# Nanobody substitutions against ribonuclease P protein subunit p14

The target is ribonuclease P protein subunit p14 from Gadoidei.

Target sequence: MQPAIFERVVVKNSPVYQYMKVSLVLEHVQTKLTAVELKHLITTGLKSLYGEVGAAFPFDLLTFEEDTLTAVLRVYSRGLVRLWSSLTLLGFFQQQRCAFRVLQVSPYLLSLTGNSRDLTLD

Starting nanobody (VHH), numbered sequentially along the chain: QVQLQESGGGLVQAGGSLRLSCAASGSTSSIAGMGWYRQAPGKQRELVAVINSRGELQADSVKGRFTISRDNAKNTVYLQMDSLRPEDTAVYYCNAVGPGPGGRDYWGQGTQVTVSS

Predicted complex (target, then binder):
């Protein structure tokens, strides 16, 4: 055993991802939105609530279905309440009312409802 | 600064119920959302439920059995836990988040819930 390595106490919570399935509801149902625009909208919500640190808040957009405006997000577990709060308080996209609905939260990607074959981890 | 005080944990038989409370004090007007997490021995901390002024959500593992609610006058969030199972055994932590630079996370001390079969 190498005592010098173990003299540094490593106090860790290993990063733990959780997955959030969301849908975006828009006032004008014909509005189209790309994945890039969705990610920018979410970042805007985070920035609105948390300032520039919120704009840098890490999350991943894993899938986006443009027909249903449904997405799967990946985020560190400790950031879930923060992300959820930013999404639920967000009310406008491009001068129209909007609302995010958070449909599911799970630590396991495959437990989310819907067609899991459309989800890509790579 | 926000302080969170949890209460309501304890020992209960499977199928039973408990109600957890989390009272927030201090700068509570800065709270943007609150939630409950739980951590069983040897497992990662997981979200149980969240609530804010726009709604609430329960995690899939507890959907239909647990209900989160809020008493705005008391700055208190509740977790009503029904149809308890042994796998619900964990320390339950209250969490609050607030706006501002750096984002502020507040955590309670945790309350033990033990469900015997």
């Amino acid at each position: 055993m190498q005592p010098a390595i173990f003299e540094r106490v490593v106090v860790k919570n290993s990063p733990v991802y959780q997955y959030m399935k969301v849908s975006l509801v828009l006032e004008h149902v014909q509005t189209k939105l790309t994945a890039v625009e969705l990610k920018h909208l979410i970042t805007t919500g985070l920035k609105s609530l948390y300032g520039e640190v919120g704009a840098a808040f890490p999350f991943d957009l894993l899938t986006f279905e443009e027909d249903t405006l449904t997405a799967v997000l990946r985020v560190y577990s400790r950031g879930l309440v923060r992300l959820w709060s930013s999404l639920t308080l967000l009310g406008f996209f491009q001068q129209q009312r909007c609302a995010f609905r958070v449909l599911q939260v799970s630590p396991y990607l495959l437990s989310l409802t819907g067609n899991s074959r459309d989800l890509t981890l790579d | 600064q926000v302080q969170l005080q949890e209460s309501g944990g304890g020992l209960v038989q499977a199928g039973g119920s408990l109600r957890l409370s989390c009272a927030a004090s201090g700068s509570t007007s800065s709270i943007a959302g609150m939630g409950w997490y739980r951590q069983a021995p040897g497992k990662q901390r997981e979200l149980v439920a969240v609530i804010n002024s726009r709604g609430e959500l329960q995690a899939d593992s507890v959907k239909g059995r647990f209900t989160i609610s809020r008493d705005n006058a008391k700055n208190t969030v509740y977790l009503q836990m029904d149809s308890l199972r042994p796998e619900d055994t964990a320390v339950y932590y209250c969490n609050a988040v607030g706006p501002g630079p750096g984002g502020r996370d507040y955590w309670g001390q945790g309350t033990q819930v033990t469900v015997s079969s």

All structures and effects here are computed rather than measured, with each outcome drawn from a comparison of predicted interfaces.

## D105G

Replacing D105 in the binder's CDR3 with glycine makes predicted binding weaker than in the starting design. The substitution removes a negative charge and frees the backbone, but neither design can be placed reliably on the target, so no contact explains the loss. The starting design remains the current lead.

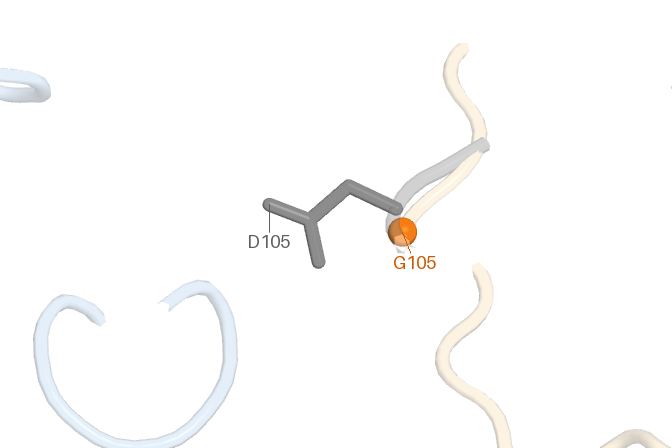
D105G, with the old binder laid onto the new pose and no target residue near enough to draw; close-ups show the old side chain in gray, the new one in orange and target residues in blue. Each close-up shows one of several predicted models, with close polar atoms joined by dashes; a bond that most other predictions lack is treated as absent in the text.

## N52Q

N52Q, in the binder's CDR2, is expected to hurt. Glutamine keeps the amide of asparagine and carries it one carbon farther out. The pose is uncertain with either residue, so what that amide meets is unknown, and N52 stays.

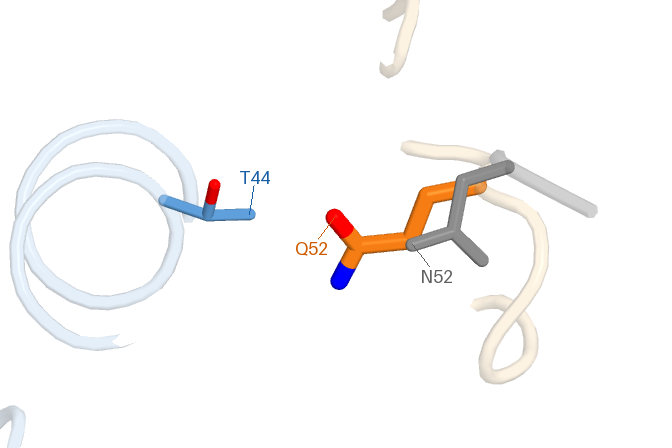
N52Q beside target T44, with the old binder laid onto the new pose.

## P99V

With P99V in CDR3, predicted binding is weaker. Valine is also nonpolar but lacks the ring with which proline restrains the backbone. A looser loop could be the cost, though there is no dependable pose to check this against. The binder keeps P99.

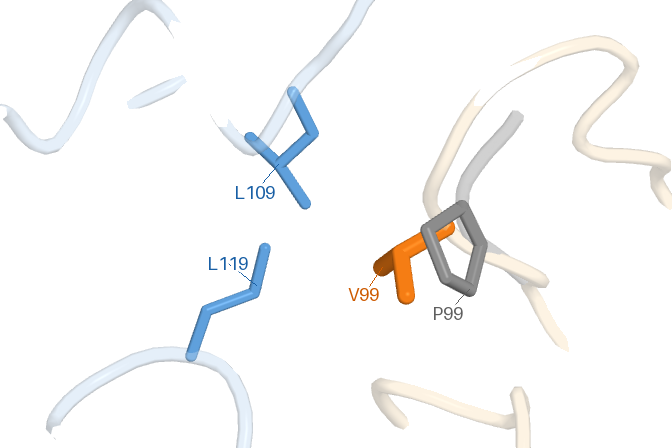
P99V with target L109 and L119, the old binder superimposed on the new pose.

## I51D and D105T

This variant pairs I51D in CDR2 with D105T in CDR3, and the combination is expected to hurt. One substitution puts a charge where nanobodies usually bury a hydrophobic side chain, and the other removes a charge. Their effects cannot be separated, the placement on the target is still unclear, and both are dropped.

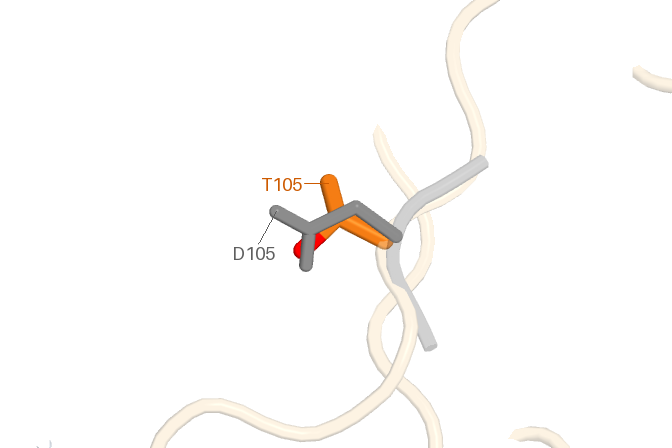
D105T, with the old binder laid onto the new pose and no target residue close enough to show.

## R54N

Changing the binder's R54 to asparagine weakens predicted binding. This CDR2 position loses both length and positive charge. Without a trustworthy pose it is unclear which matters, and the arginine is retained.

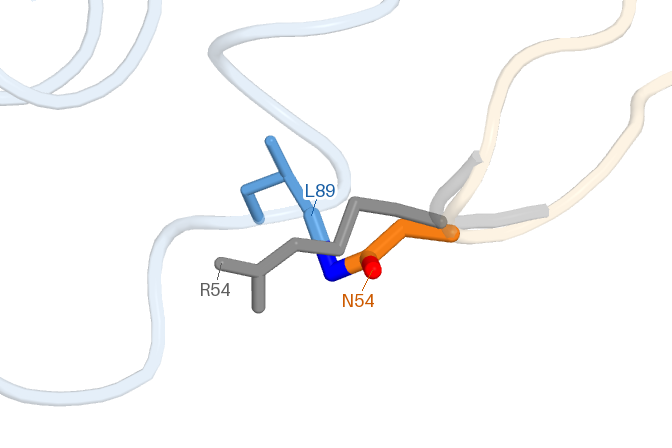
R54N and target L89, with the old binder overlaid on the new pose.

## N52T

Threonine in place of the binder's N52 is expected to hurt. It trades the amide for a hydroxyl on a side chain that branches next to the backbone. Since glutamine also falls short, polarity alone seems insufficient here, although no reliable contacts support that inference. The current lead is unchanged.

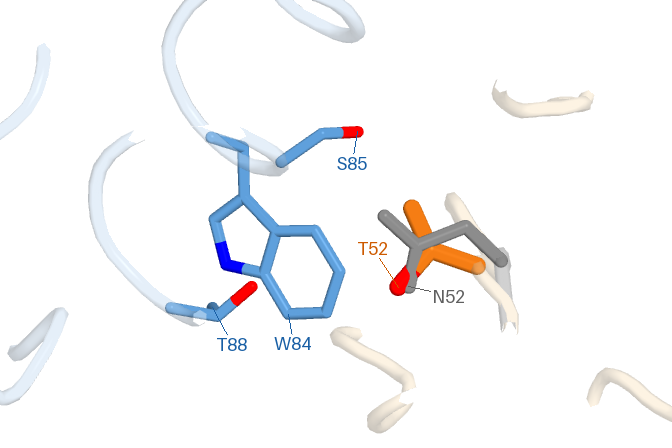
N52T with target W84, S85 and T88, the old binder laid onto the new pose.

## N52R and G98S

Together, N52R in CDR2 and G98S in CDR3 give weaker predicted binding. Arginine adds bulk and charge, while serine limits the backbone shapes open to glycine. Either could be responsible, and the modelled complex is too uncertain to decide. Neither is carried forward.

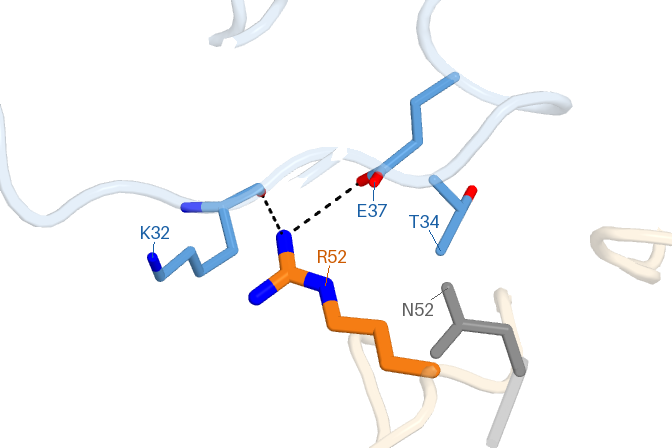
N52R with target K32, T34 and E37, the old binder superimposed on the new pose.

## E56S

E56S, in CDR2, makes predicted binding stronger, and this variant becomes the current lead. The binder now takes up a credible pose, in which S56 just brushes W84 on a target helix.

So light a contact is unlikely to account for the gain. More plausibly, the long, charged glutamate suits the largely hydrophobic surface around target W84 poorly, and a small neutral residue lets CDR2 settle there.

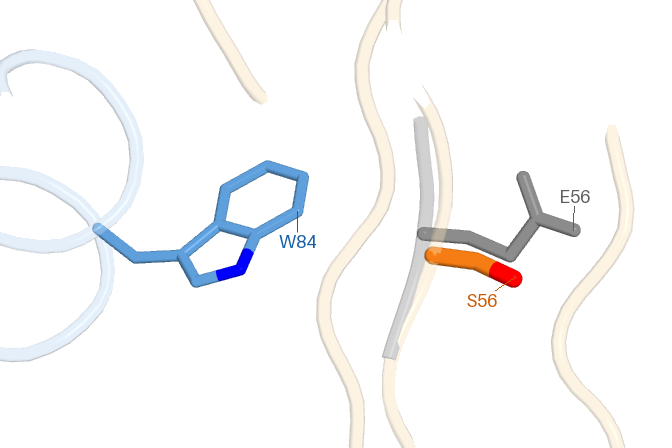
E56S next to target W84.

## A59F

Predicted binding is much weaker when the binder's A59 becomes phenylalanine. In the current lead this CDR2 alanine grazes V105 on a target strand, whereas the variant has no well-defined pose. A larger hydrophobic group might seem a natural partner for valine, but there is probably too little room for a ring. A59 is kept.

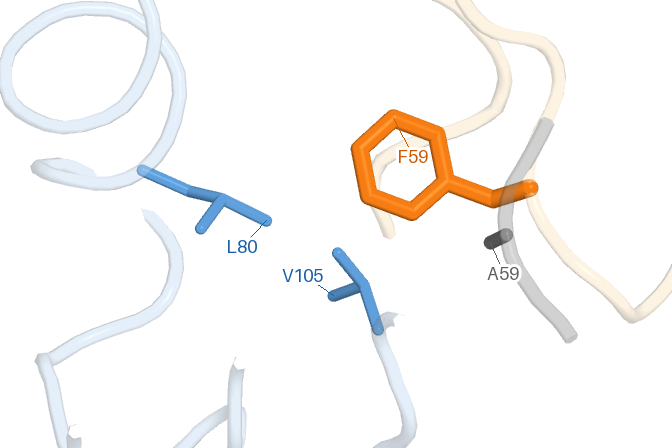
A59F with target L80 and V105.

## G35Y and V50H

Combining G35Y in CDR1 with V50H in CDR2 is expected to hurt badly. In the current lead, binder G35 lightly touches target V81, and binder V50 rests against target V81 and W84. With both substitutions, the binder can no longer be placed with confidence.

Tyrosine adds a large ring where there was no side chain, and histidine brings a polar ring into a hydrophobic contact. Crowding around target V81 is a reasonable explanation, but the blame cannot be assigned to either substitution. Both are discarded.

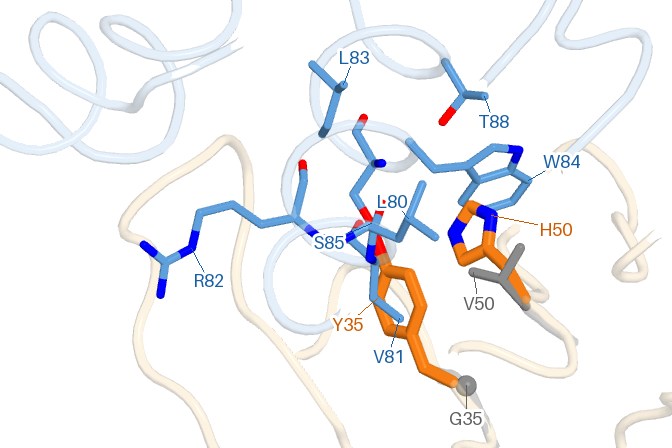
V50H and G35Y, laid onto the earlier design's pose, with target residues including V81, W84 and S85.

## A32F and G33V

The neighbouring CDR1 substitutions A32F and G33V make predicted binding much stronger, and both enter the current lead. Binder A32 contacts target L49, while the larger F32 reaches both L49 and Y50. Binder G33 only skims target V81 and S85, while V33 packs against V81. Both new side chains offer nonpolar surface to nonpolar parts of the target's helices.

The pose also shifts. Binder Y37 gives up its packing on target V81 and its hydrogen bonds to the backbone of target S77 and V81. In exchange, binder L47 meets V81, and the backbones of binder G102 and G103 form hydrogen bonds to target R82. The gain may come from this rearrangement as well as from local packing, and it belongs to the pair.

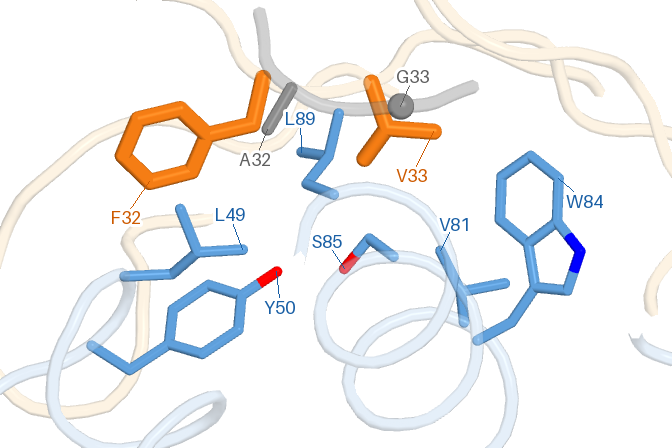
A32F and G33V with target L49, Y50, V81, W84, S85 and L89.

## S56P and L57I

With S56P and L57I together in CDR2, predicted binding is far weaker. In the current lead, binder S56 sits at the edge of target W84, and binder L57 lies against target W84 and V105. The variant loses its reliable pose.

Proline constrains the backbone, and isoleucine moves leucine's branch point closer to it. Either change could spoil the fit of this segment, so the cause stays open. The current lead keeps S56 and L57.

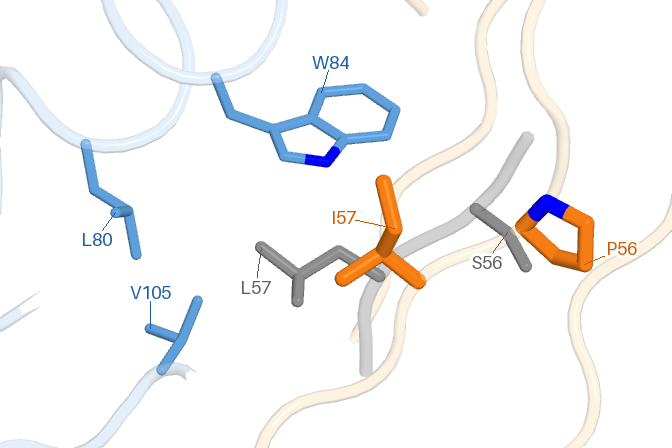
L57I and S56P, laid onto the earlier design's pose, with target L80, W84 and V105.

## F32A

Returning the binder's F32 to alanine, with V33 left in place, is expected to hurt. The ring's packing against target L49 and Y50 disappears, and alanine holds no consistent contact. Binder V33 gains a contact with target W84, and binder Q44 with target N13 and P15, but these evidently do not compensate.

This variant isolates position 32 and indicates that phenylalanine contributes in its own right, probably by covering the leucine and tyrosine side chains. F32 stays.

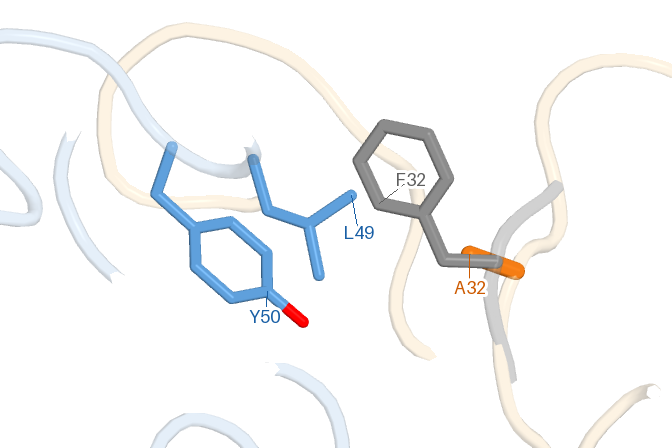
F32A beside target L49 and Y50.

## L57V

On its own, L57V in CDR2 sharply weakens predicted binding. Leucine spans target W84 and V105, while the valine variant has no dependable placement. Valine is hydrophobic too, but it is shorter and branches at the first side-chain carbon, so reach and shape appear to matter here. The result with isoleucine fits that reading, although S56P accompanies it. L57 is retained.

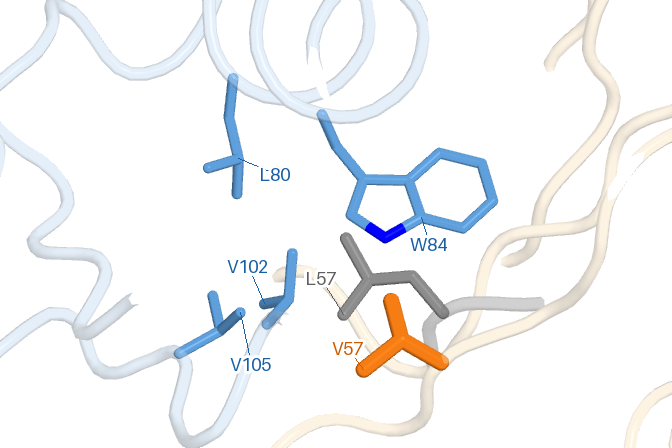
L57V with target L80, W84, V102 and V105.

## G55A

G55A, in CDR2, is expected to help and joins the current lead. Glycine makes only glancing contact with target W84, whereas alanine packs against both W84 and T88. Nearby, binder N52 gains a contact with target L89.

Target W84 and T88 lie about one helical turn apart, and the added methyl group probably fills a small space between them. Alanine may also steady the loop.

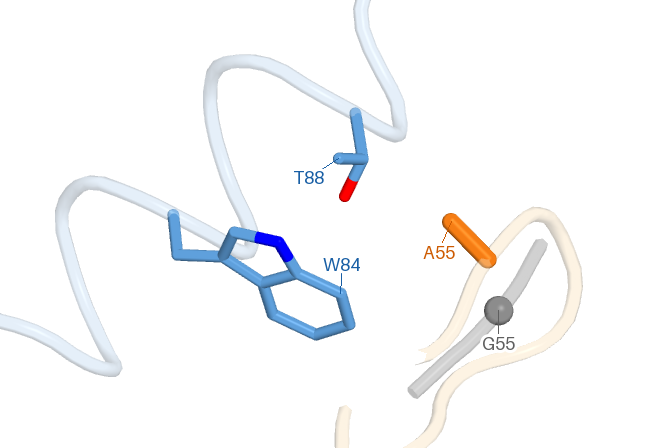
G55A with target W84 and T88.

## G102S

Serine at the binder's G102, in CDR3, gives weaker predicted binding. The glycine backbone forms hydrogen bonds to target R82 and to the backbone of target Y50, and serine keeps only the link to R82. Elsewhere, binder V33 loses its packing on target V81, and binder A55 loses its packing on target W84.

Glycine probably permits a backbone shape or close approach that serine cannot match, with effects that spread to the other loops. G102 is kept.

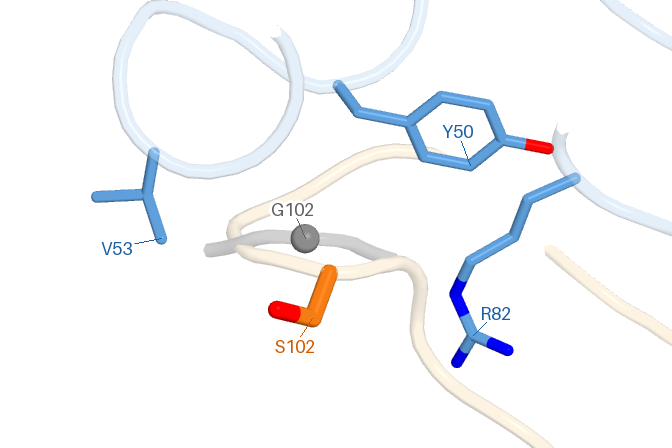
G102S with target Y50, V53 and R82.

## G98L and R104P

The CDR3 pair G98L and R104P is expected to hurt. Binder G98 has no stable target contact, and leucine there only grazes target Y50. Binder R104 lightly touches target R82, while proline makes no lasting contact. Binder G100 gains a backbone-to-backbone hydrogen bond with target L49, but binder F32 comes away from target Y50 and binder N52 from target L89.

The lost packing may outweigh the new hydrogen bond. Which substitution drives the change is unresolved, and neither is adopted.

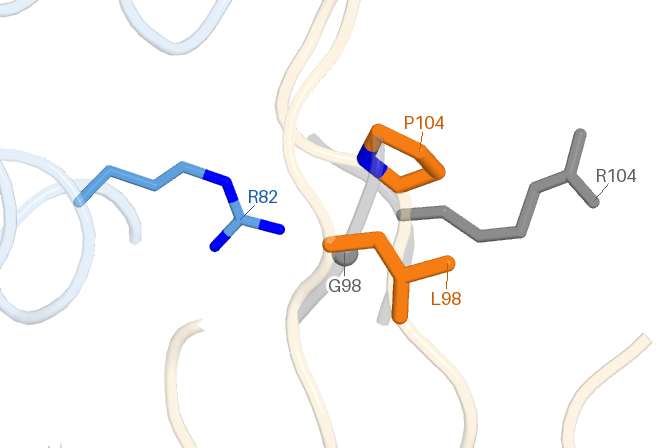
R104P and G98L with target R82.

## L57Q

Predicted binding is weaker with L57Q in CDR2. Glutamine preserves leucine's contacts with target W84 and V105 and also reaches target V102. Binder D60 gains a hydrogen bond to target Q104, binder Y37 packs against target V81, and binder L47 moves from target V81 to L80.

The added contacts do not explain the loss. One possibility is the cost of burying a polar amide among hydrophobic residues. Glutamine does less harm than valine, which suggests that leucine-like reach preserves the pose while a nonpolar tip is still preferred. L57 stays.

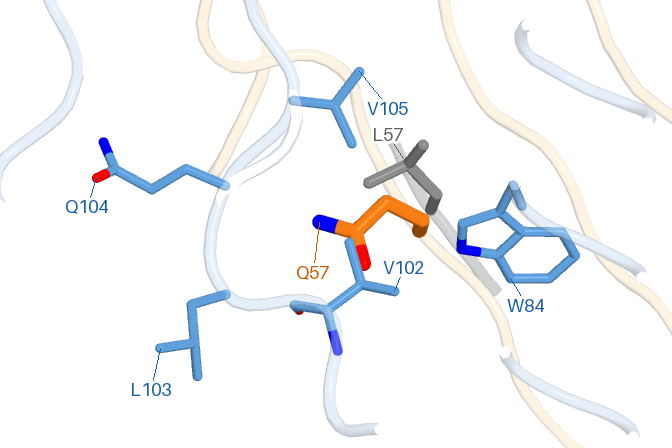
L57Q with target W84, V102, L103, Q104 and V105.

## The design with A32F, G33V, G55A and E56S

The best design overall carries A32F, G33V, G55A and E56S. Its predicted binding is much stronger than that of the starting design, and its interface is modelled with moderate confidence.

Final sequence: QVQLQESGGGLVQAGGSLRLSCAASGSTSSIFVMGWYRQAPGKQRELVAVINSRASLQADSVKGRFTISRDNAKNTVYLQMDSLRPEDTAVYYCNAVGPGPGGRDYWGQGTQVTVSS

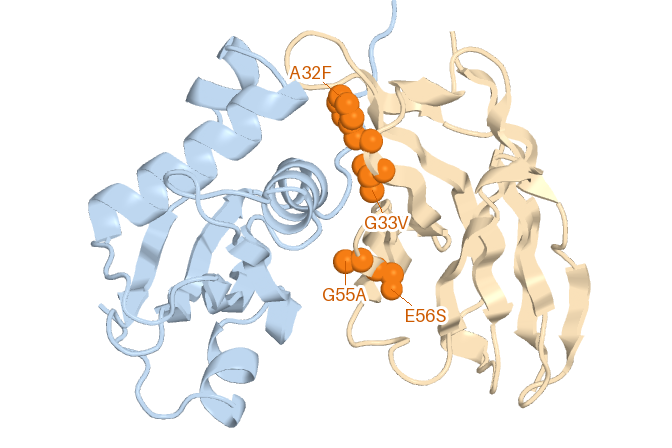
The whole final complex, with the target in pale blue, the binder in pale orange and the side chains that differ from the start as orange spheres.

## What the predictions favor

The predictions favor close, mostly nonpolar packing on the target's helical surface around V81 and W84. Binder V33 and V50 contact both residues, with V33 also reaching target S85. From the framework, L47 meets target V81 and Q44 meets target N13. An aromatic residue at binder position 32 covers target L49 and Y50 and does better than alanine.

In CDR2, the preferred residues are leucine at 57, bridging target W84 and V105, alanine at 55, against target W84 and T88, and a small neutral serine over glutamate at 56. Binder N52 forms a hydrogen bond to target T88 and packs against W84 and L89, while binder R54 lies along target T88 and L89. No replacement at 52 or 54 helps, though all are judged before a clear pose emerges.

CDR3 supplies polar contacts. The backbones of binder G102 and G103 form hydrogen bonds to target R82, G102 also pairs with the backbone of target Y50, and binder D105 makes a salt bridge with R82. This argues for keeping both glycines and the acidic side chain.

On the binder, the predictions disfavor a bulky ring at 59, a shorter or polar residue at 57, and serine at 102. They also disfavor G35Y with V50H, S56P with L57I, and G98L with R104P, each judged only as a pair. Added bulk is expected to help only where the target appears to have room for it and the existing fit is not spoiled.